# Minibinder design against a Pseudoalteromonas molybdenum cofactor guanylyltransferase

The target is molybdenum cofactor guanylyltransferase from an unclassified Pseudoalteromonas.

Target sequence: MKHIGMVLAGGQSSRMGRDKAELTWRGGSLLNHSLKTLALSRAQELWVSRNKGKGIVDVYPKRGPLGGIHAVSREIQGNAWLTIIPVDMPLLNDRLISKLQAYSEEHGRAVCYEQCNLPCVIPLTQDTRDYLNKQLMTGQNCSIKALLNYLQAARLPLRNKEFLINTNTPQQWARLSEKEVSYVAFG

Starting minibinder: MKQKIYITLYLIPRDSDPDDEDAEEAKERTKEFAAELSEIRPSLDDEEARRQILDLVDEALEEFDESDDDYSFVISINREEEDDDDQ

Folding the sequences together gives this model.
Amino acid sequence: MKHIGMVLAGGQSSRMGRDKAELTWRGGSLLNHSLKTLALSRAQELWVSRNKGKGIVDVYPKRGPLGGIHAVSREIQGNAWLTIIPVDMPLLNDRLISKLQAYSEEHGRAVCYEQCNLPCVIPLTQDTRDYLNKQLMTGQNCSIKALLNYLQAARLPLRNKEFLINTNTPQQWARLSEKEVSYVAFG
Amino acid sequence: MKQKIYITLYLIPRDSDPDDEDAEEAKERTKEFAAELSEIRPSLDDEEARRQILDLVDEALEEFDESDDDYSFVISINREEEDDDDQ
Repeated sequence: MKHIGMVLAGGQSSRMGRDKAELTWRGGSLLNHSLKTLALSRAQELWVSRNKGKGIVDVYPKRGPLGGIHAVSREIQGNAWLTIIPVDMPLLNDRLISKLQAYSEEHGRAVCYEQCNLPCVIPLTQDTRDYLNKQLMTGQNCSIKALLNYLQAARLPLRNKEFLINTNTPQQWARLSEKEVSYVAFG
Repeated sequence: MKQKIYITLYLIPRDSDPDDEDAEEAKERTKEFAAELSEIRPSLDDEEARRQILDLVDEALEEFDESDDDYSFVISINREEEDDDDQ
């Protein structure tokens, strides 16, 4: 199956007071940073789920991230490994993504890291599409966790969880920007 | 072994009815990048190839008119192995 990547960029943090996808990171938008991270992975197509600005708009509004996954899935033809990353993880790197993609190819399973439901890789098959349609039509269990449980996703260990830090408040954003120097020093 | 890497930006009209539109009607902006690297190794082994991929993605995103909200996009990344017989 081909590898396709997508960025979940549709959420607006009320604590940030602005669209997270427009935040600046390392001289560019956080969205563009996320797309470039995917471009270095096994992904052959890069998609954006976003309800404001440029991206694929949810068909079922107010269904959280599952609504974005569903909307993008309708644009994808055939079966694929779908890599899903959030826009609010600026320290996520392509090595962590590629490890999940390799695991899915080798074991034929959906996968994420322990303690986090994103990033993940899922098999975008007819079974997955049917699940998405059912949950979004009813509005029940519209979480990524429920999707990953349905797909019986593997959960890989990750010792340094700082790679998966979200930016949910201006204070978290500020601390993360200050820590970039020490994070690069470990690299 | 040489690989050609080319990045295609497809523009997707936000308000178009997919039943009215062929894939060919979506405006297509193609950036072809012929990588003359003797090999495209996993990203860890070739910093120049990684930089070239990122430069192509940046060019595709710059061509995408952010002021035109009538479009969305998808970026396609294609890798072709060149036949060694063509020398």

All structures and binding outcomes here are computer predictions, not measurements.

## The binder's helix and third strand

Trial 1 makes the replacements L54E, L61N, F64Y and I77Q in the starting design, the first parent, and predicted binding is weaker. Binder Gln77 keeps its backbone hydrogen bond to target Gln44 and adds others, but loses the packing of Ile77 against target Leu46. On the helix, Asn61 only grazes target Asn32, where Leu61 rested. Lost nonpolar contact may be the cost, though no single replacement can be blamed.

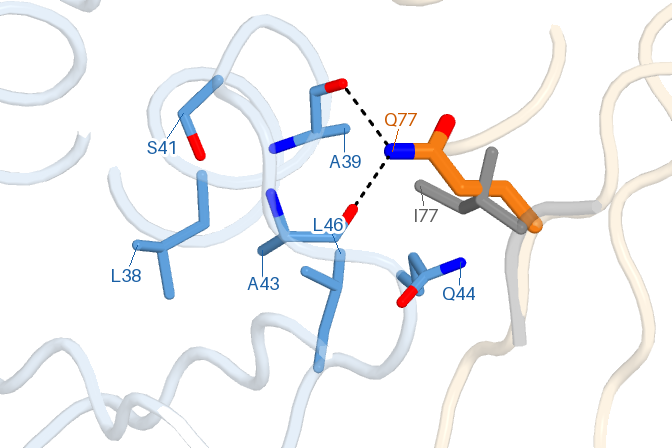
I77Q near target Ala39, Gln44 and Leu46, with the old side chain gray, the new one orange and target residues blue. These views use one predicted model apiece and draw its polar contacts as dashes; the discussion ignores those that don't recur across predictions.

Trial 2 combines V57A, L61N, F64Y and Y71W, and scores far below the parent. No reliable complex emerges, so the new contacts are unknown. Shortening binder Val57 and making Leu61 polar plausibly strips the helix of its packing against target Lys36 and Asn32.

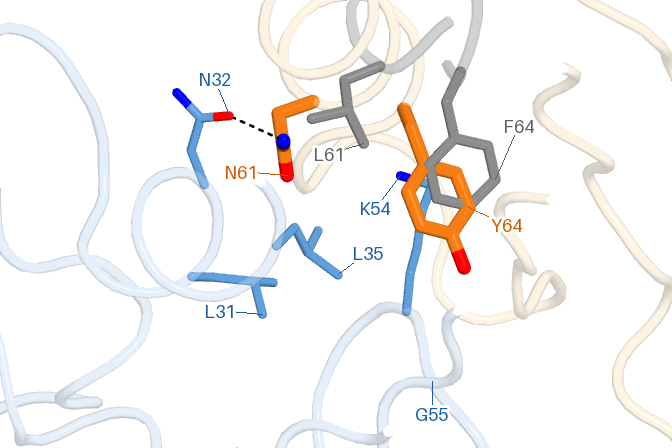
L61N and F64Y beside target Asn32, Leu35 and Lys54.

In trial 3, L54I is predicted to be neutral, and the parent stays. Like leucine, isoleucine at this binder helix position lies against target Lys36 and Leu40, so the shallow change in shape seems to matter little.

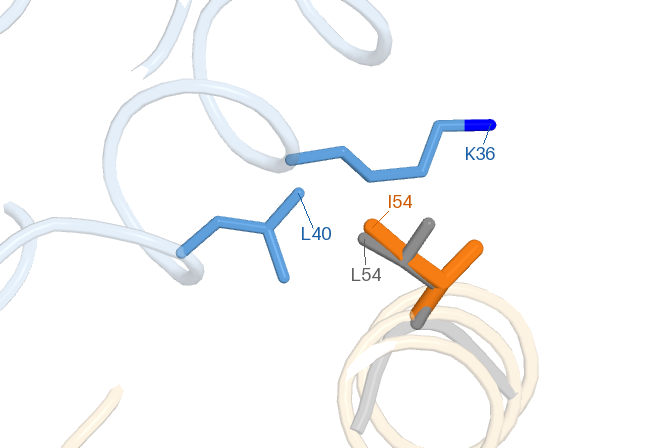
L54I next to target Lys36 and Leu40.

With D58Q, D69E, F73I and I75R, trial 4 is predicted to bind much worse, and its placement on the target is uncertain. Binder Asp58 gives up the charge that pairs with target Lys36. On the strand, Phe73 shrinks and a charged arginine replaces the Ile75 that packs against target Leu46. Any of these could contribute.

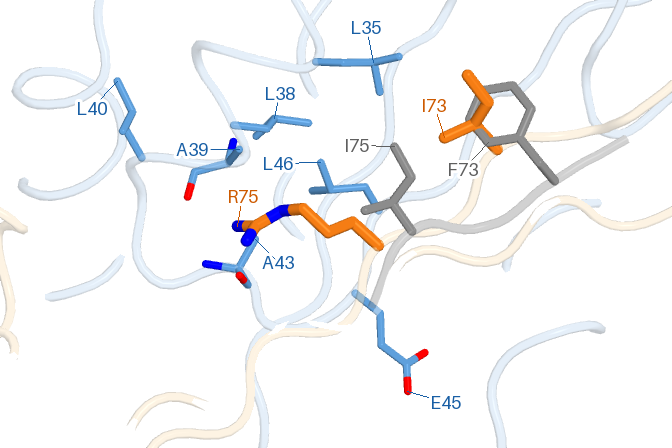
I75R and F73I near target Leu35, Ala39 and Leu46.

Trial 5 introduces F64R, E66D, I77L and R79K, and the modelled interaction gets far weaker, with no dependable docking. Three replacements are conservative, although leucine may fit target Ala39 and Leu46 differently from binder Ile77. The fourth puts a positive charge where Phe64 meets target Lys54, which could be repulsive.

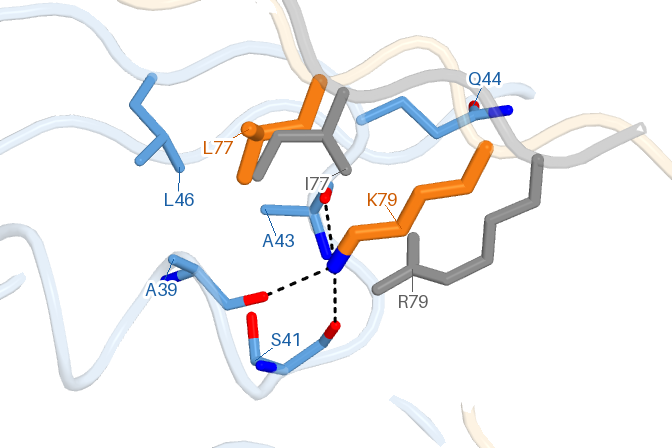
I77L and R79K by target Ala39, Ser41, Gln44 and Leu46.

## The target's Lys54 loop and neighbouring surfaces

Trial 6, with S43L, F64E, D69K and S72M, is predicted to be strongly deleterious. The complex is too uncertain to read. In the parent, binder Phe64 packs against target Lys54, and Ser72 hydrogen bonds to the backbone of target Gly55. The replacements remove both the ring and the hydroxyl, but their effects cannot be separated.

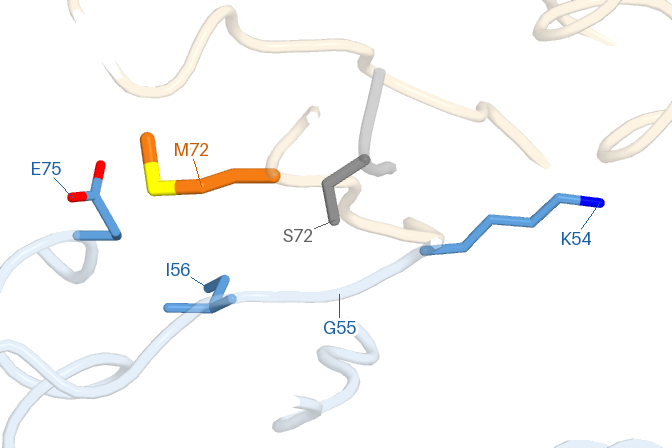
S72M near target Lys54, Gly55 and Ile56.

D68L, in trial 7, leaves predicted binding about the same and is not kept. Binder Asp68, in a loop, only brushes target Lys54. Leucine packs against that lysine while binder Phe64 stops doing so, which suggests one contact is traded for another.

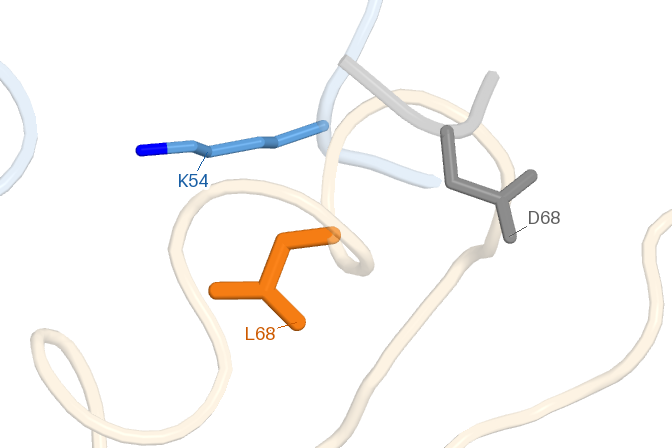
D68L beside target Lys54, with the old binder superimposed on the new pose.

Trial 8 brings together R50K, L54E, V74D and I77V and scores far below the parent, without a credible binding mode. Acidic groups replace binder Leu54, next to target Leu40, and Val74, which lies on target Trp47. Charges are costly on such nonpolar surfaces, and the shorter Val77 may also reach target Leu46 less well.

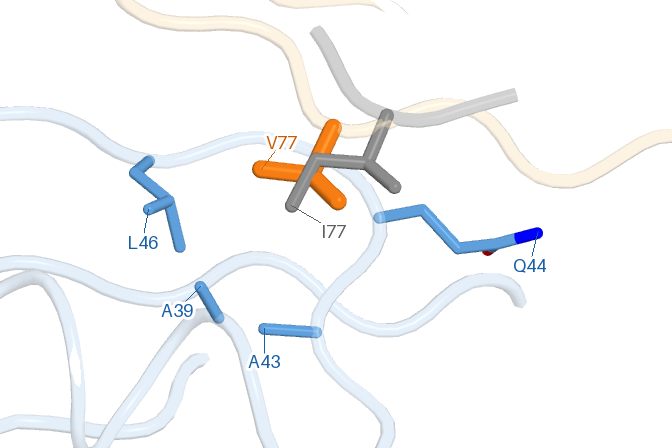
I77V near target Ala39, Gln44 and Leu46.

For R14Q, R50W, E66N and R79K in trial 9, predicted binding is much weaker and the binder finds no settled position. In the parent, binder Arg14 hydrogen bonds to the backbone of target Gly53 and Gly55, and binder Arg50 forms a salt bridge with target Asp94. Losing these arginines may matter, but neither is tested alone.

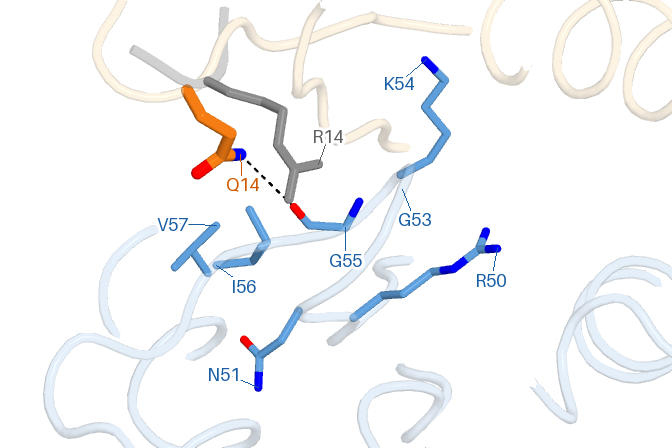
R14Q by target Asn51, Gly53 and Gly55.

Trial 10 tests S72A, which scores level with the parent and is set aside. Binder Ala72 cannot make the serine's hydrogen bond to target Gly55, yet it packs against both Gly55 and Ile56. The hydroxyl appears dispensable here.

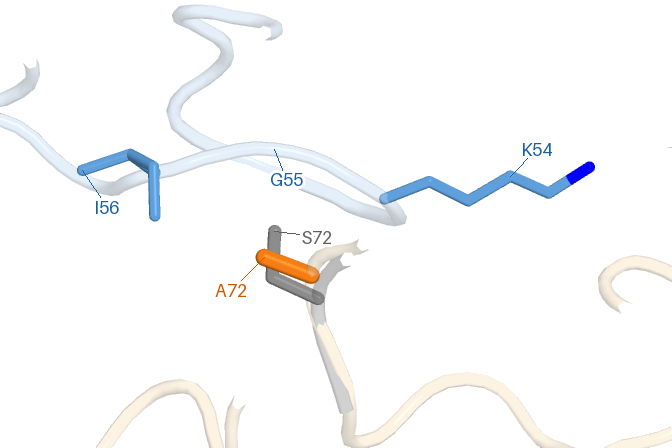
S72A beside target Gly55 and Ile56.

F73M is predicted to be neutral in trial 11, so the parent is unchanged. Binder Phe73 reaches from the strand to target Leu35, Val48 and Lys54, whereas methionine retains only Leu35. A flexible hydrophobic side chain seems sufficient, perhaps helped by a new hydrogen bond from binder Asp65 to target Asn32.

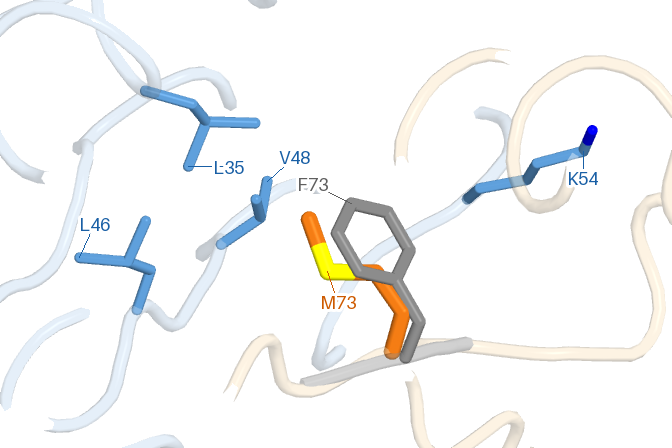
F73M among target Leu35, Leu46, Val48 and Lys54.

## The target helix from Lys36 to Leu40

Trial 12 makes D58F alone, and the design is predicted to bind far worse. Binder Phe58 still packs against target Lys36, but the aspartate's salt bridge is gone. Packing evidently does not substitute for charge pairing here, a reading that also fits the result with D58Q in trial 4.

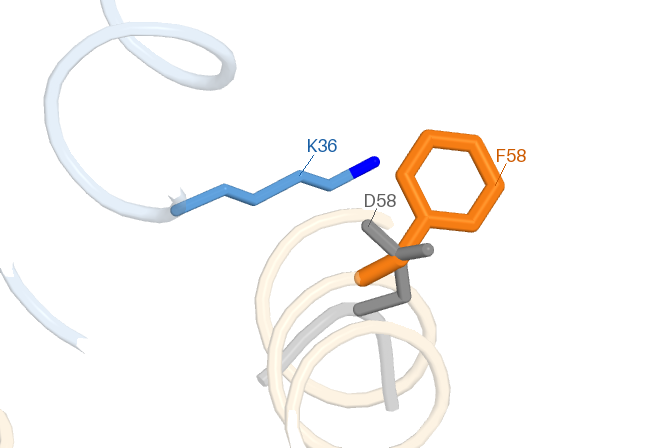
D58F next to target Lys36.

In trial 13, R41L, R50H, I53Y and V57M make the modelled interaction stronger, and this design becomes the parent. Binder Ile53 packs against target Ala39 alone, while Tyr53 also covers Leu40 and hydrogen bonds to the Ala39 backbone. Binder Met57 extends the valine's contact with target Lys36 to Ala39. Binder His50 stays on Leu40 without the Asp94 salt bridge, and position 41 makes no lasting contact before or after. Fuller coverage of the target helix is the likeliest explanation, though the credit belongs to the set.

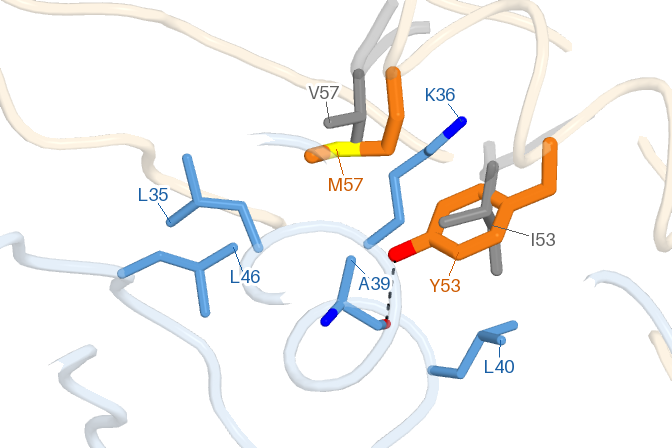
V57M and I53Y against target Lys36, Ala39 and Leu40.

## The strand edge and flanking loops

Trial 14 adds S76V, which is predicted to be beneficial and is carried into the next parent. Binder Ser76 only skims target Gln44, and valine skims Gln44 and Glu45, so local contacts do not explain the gain. Valine favors β-strands and may steady this one. A distant binder loop also shifts: Asp17 and Pro18 leave target Arg74, while Ala23 engages target Tyr60 and His70, and Glu24 reaches target Asn133.

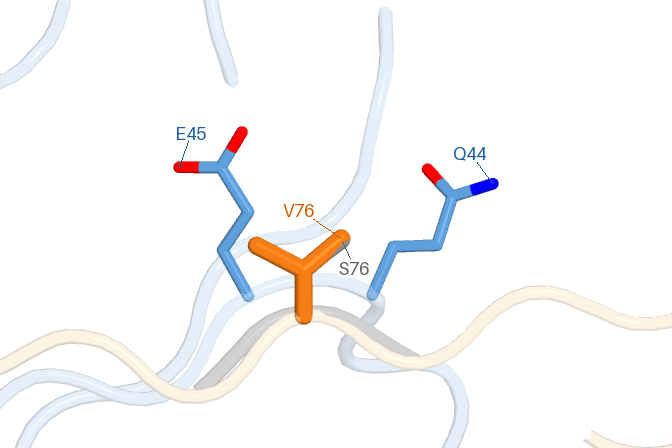
S76V beside target Gln44 and Glu45.

Trial 15, carrying E24R, H50E, S72A and D85E, scores below this parent. Binder Arg24 pairs with target Glu75 in place of Glu24's backbone hydrogen bond to Asn133, and neighbouring Ala23 loses its contacts. Binder Glu50 still meets target Leu40, now with an acidic group, and position 85 stays clear of the target. Since S72A was neutral earlier, the shifted loop or Glu50 is the more likely cause.

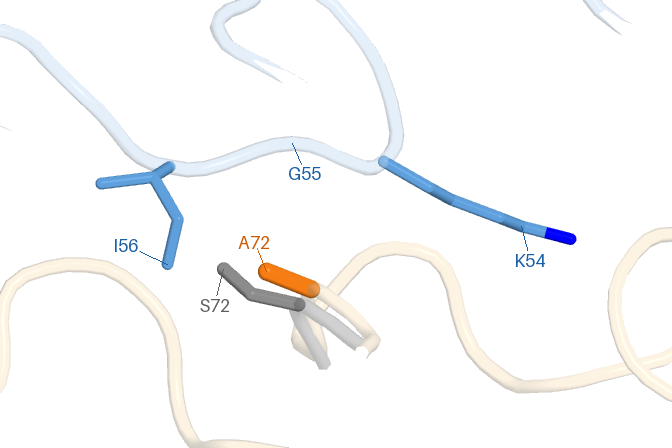
S72A near target Lys54, Gly55 and Ile56.

With V74H in trial 16, predicted binding is weaker. Binder His74 packs against target Trp47 as valine does, but it is more polar and less inclined to form a strand, which may suit the site less well. The distant contacts of binder Ala23 and Glu24 also disappear.

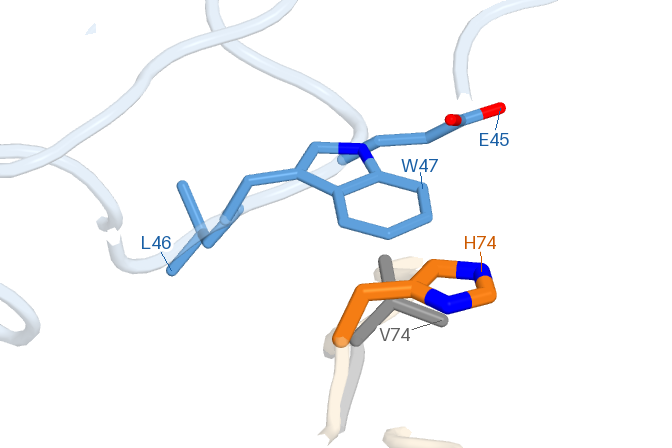
V74H by target Glu45, Leu46 and Trp47.

F64W, in trial 17, is predicted to be deleterious. At the end of the binder helix, tryptophan keeps the phenylalanine's packing and backbone hydrogen bond with target Lys54 and also reaches target Leu31. Those contacts do not account for the decline, although binder Ala23 and Glu24 again let go of the target.

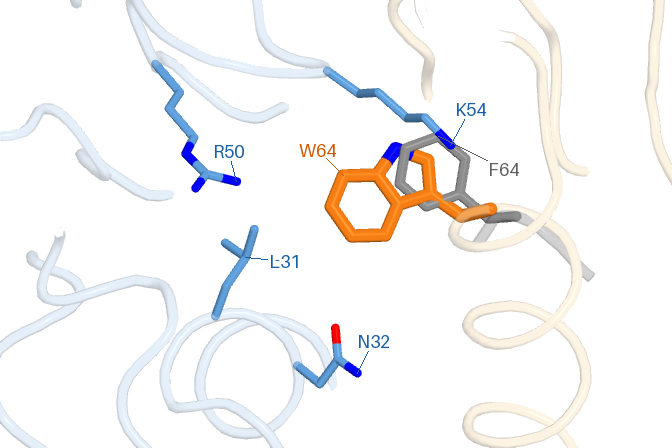
F64W near target Leu31, Asn32 and Lys54.

Trial 18 combines M57I, S72H, F73L and V74I, and the modelled interaction gets much weaker. Binder Ile57 and Ile74 keep their predecessors' partners, and His72 adds contacts with target Ile56 and Val57. Binder Leu73, however, loses the firm packing of Phe73, including the contact with target Leu35 that methionine preserved. That may be the main cost, alongside the loss of the Ala23 and Glu24 contacts.

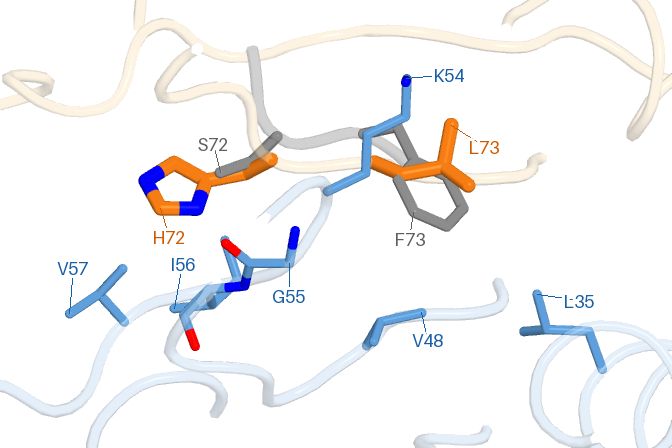
S72H and F73L near target Leu35, Val48, Gly55 and Ile56.

## The resulting interface

The best design comes from trial 14 and carries R41L, R50H, I53Y, V57M and S76V. It is predicted to bind far better than the start, with a confidently modelled interface.

Final minibinder: MKQKIYITLYLIPRDSDPDDEDAEEAKERTKEFAAELSEILPSLDDEEAHRQYLDLMDEALEEFDESDDDYSFVIVINREEEDDDDQ

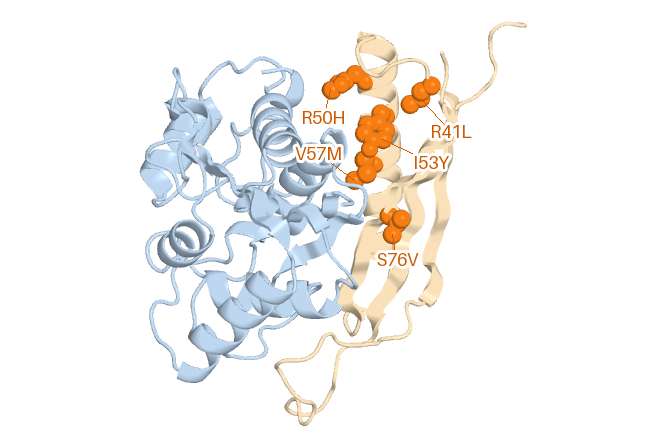
The whole final complex, with the target pale blue, the binder pale orange and side chains that differ from the start as orange spheres.

## What the predictions favor

The predictions favor a binder helix that covers target Lys36, Ala39 and Leu40. The clearest preference is for binder Asp58, whose negative charge pairs with Lys36. Leucine or isoleucine serves at binder position 54, and Tyr53 and Met57 are favored as part of a set with His50 and Leu41.

Alongside the helix, binder Ile75 and Ile77 pair their backbones with target Leu46 and Gln44 and supply hydrophobic packing. Valine is preferred at binder position 74, against target Trp47, and at 76. Position 73 appears to need a nonpolar side chain that reaches target Leu35, such as phenylalanine or methionine. At the target's Lys54 loop, the models support serine or alanine at binder position 72 and phenylalanine over tryptophan at 64, with binder Arg14 bonding to the loop's backbone.

The predictions argue against removing the Asp58 charge and, less directly, against polar or charged groups at the nonpolar packing positions. Added local contacts do not guarantee stronger predicted binding. The contacts of binder Ala23 and Glu24 accompany the best result, but they shift with distant replacements, so their contribution remains uncertain.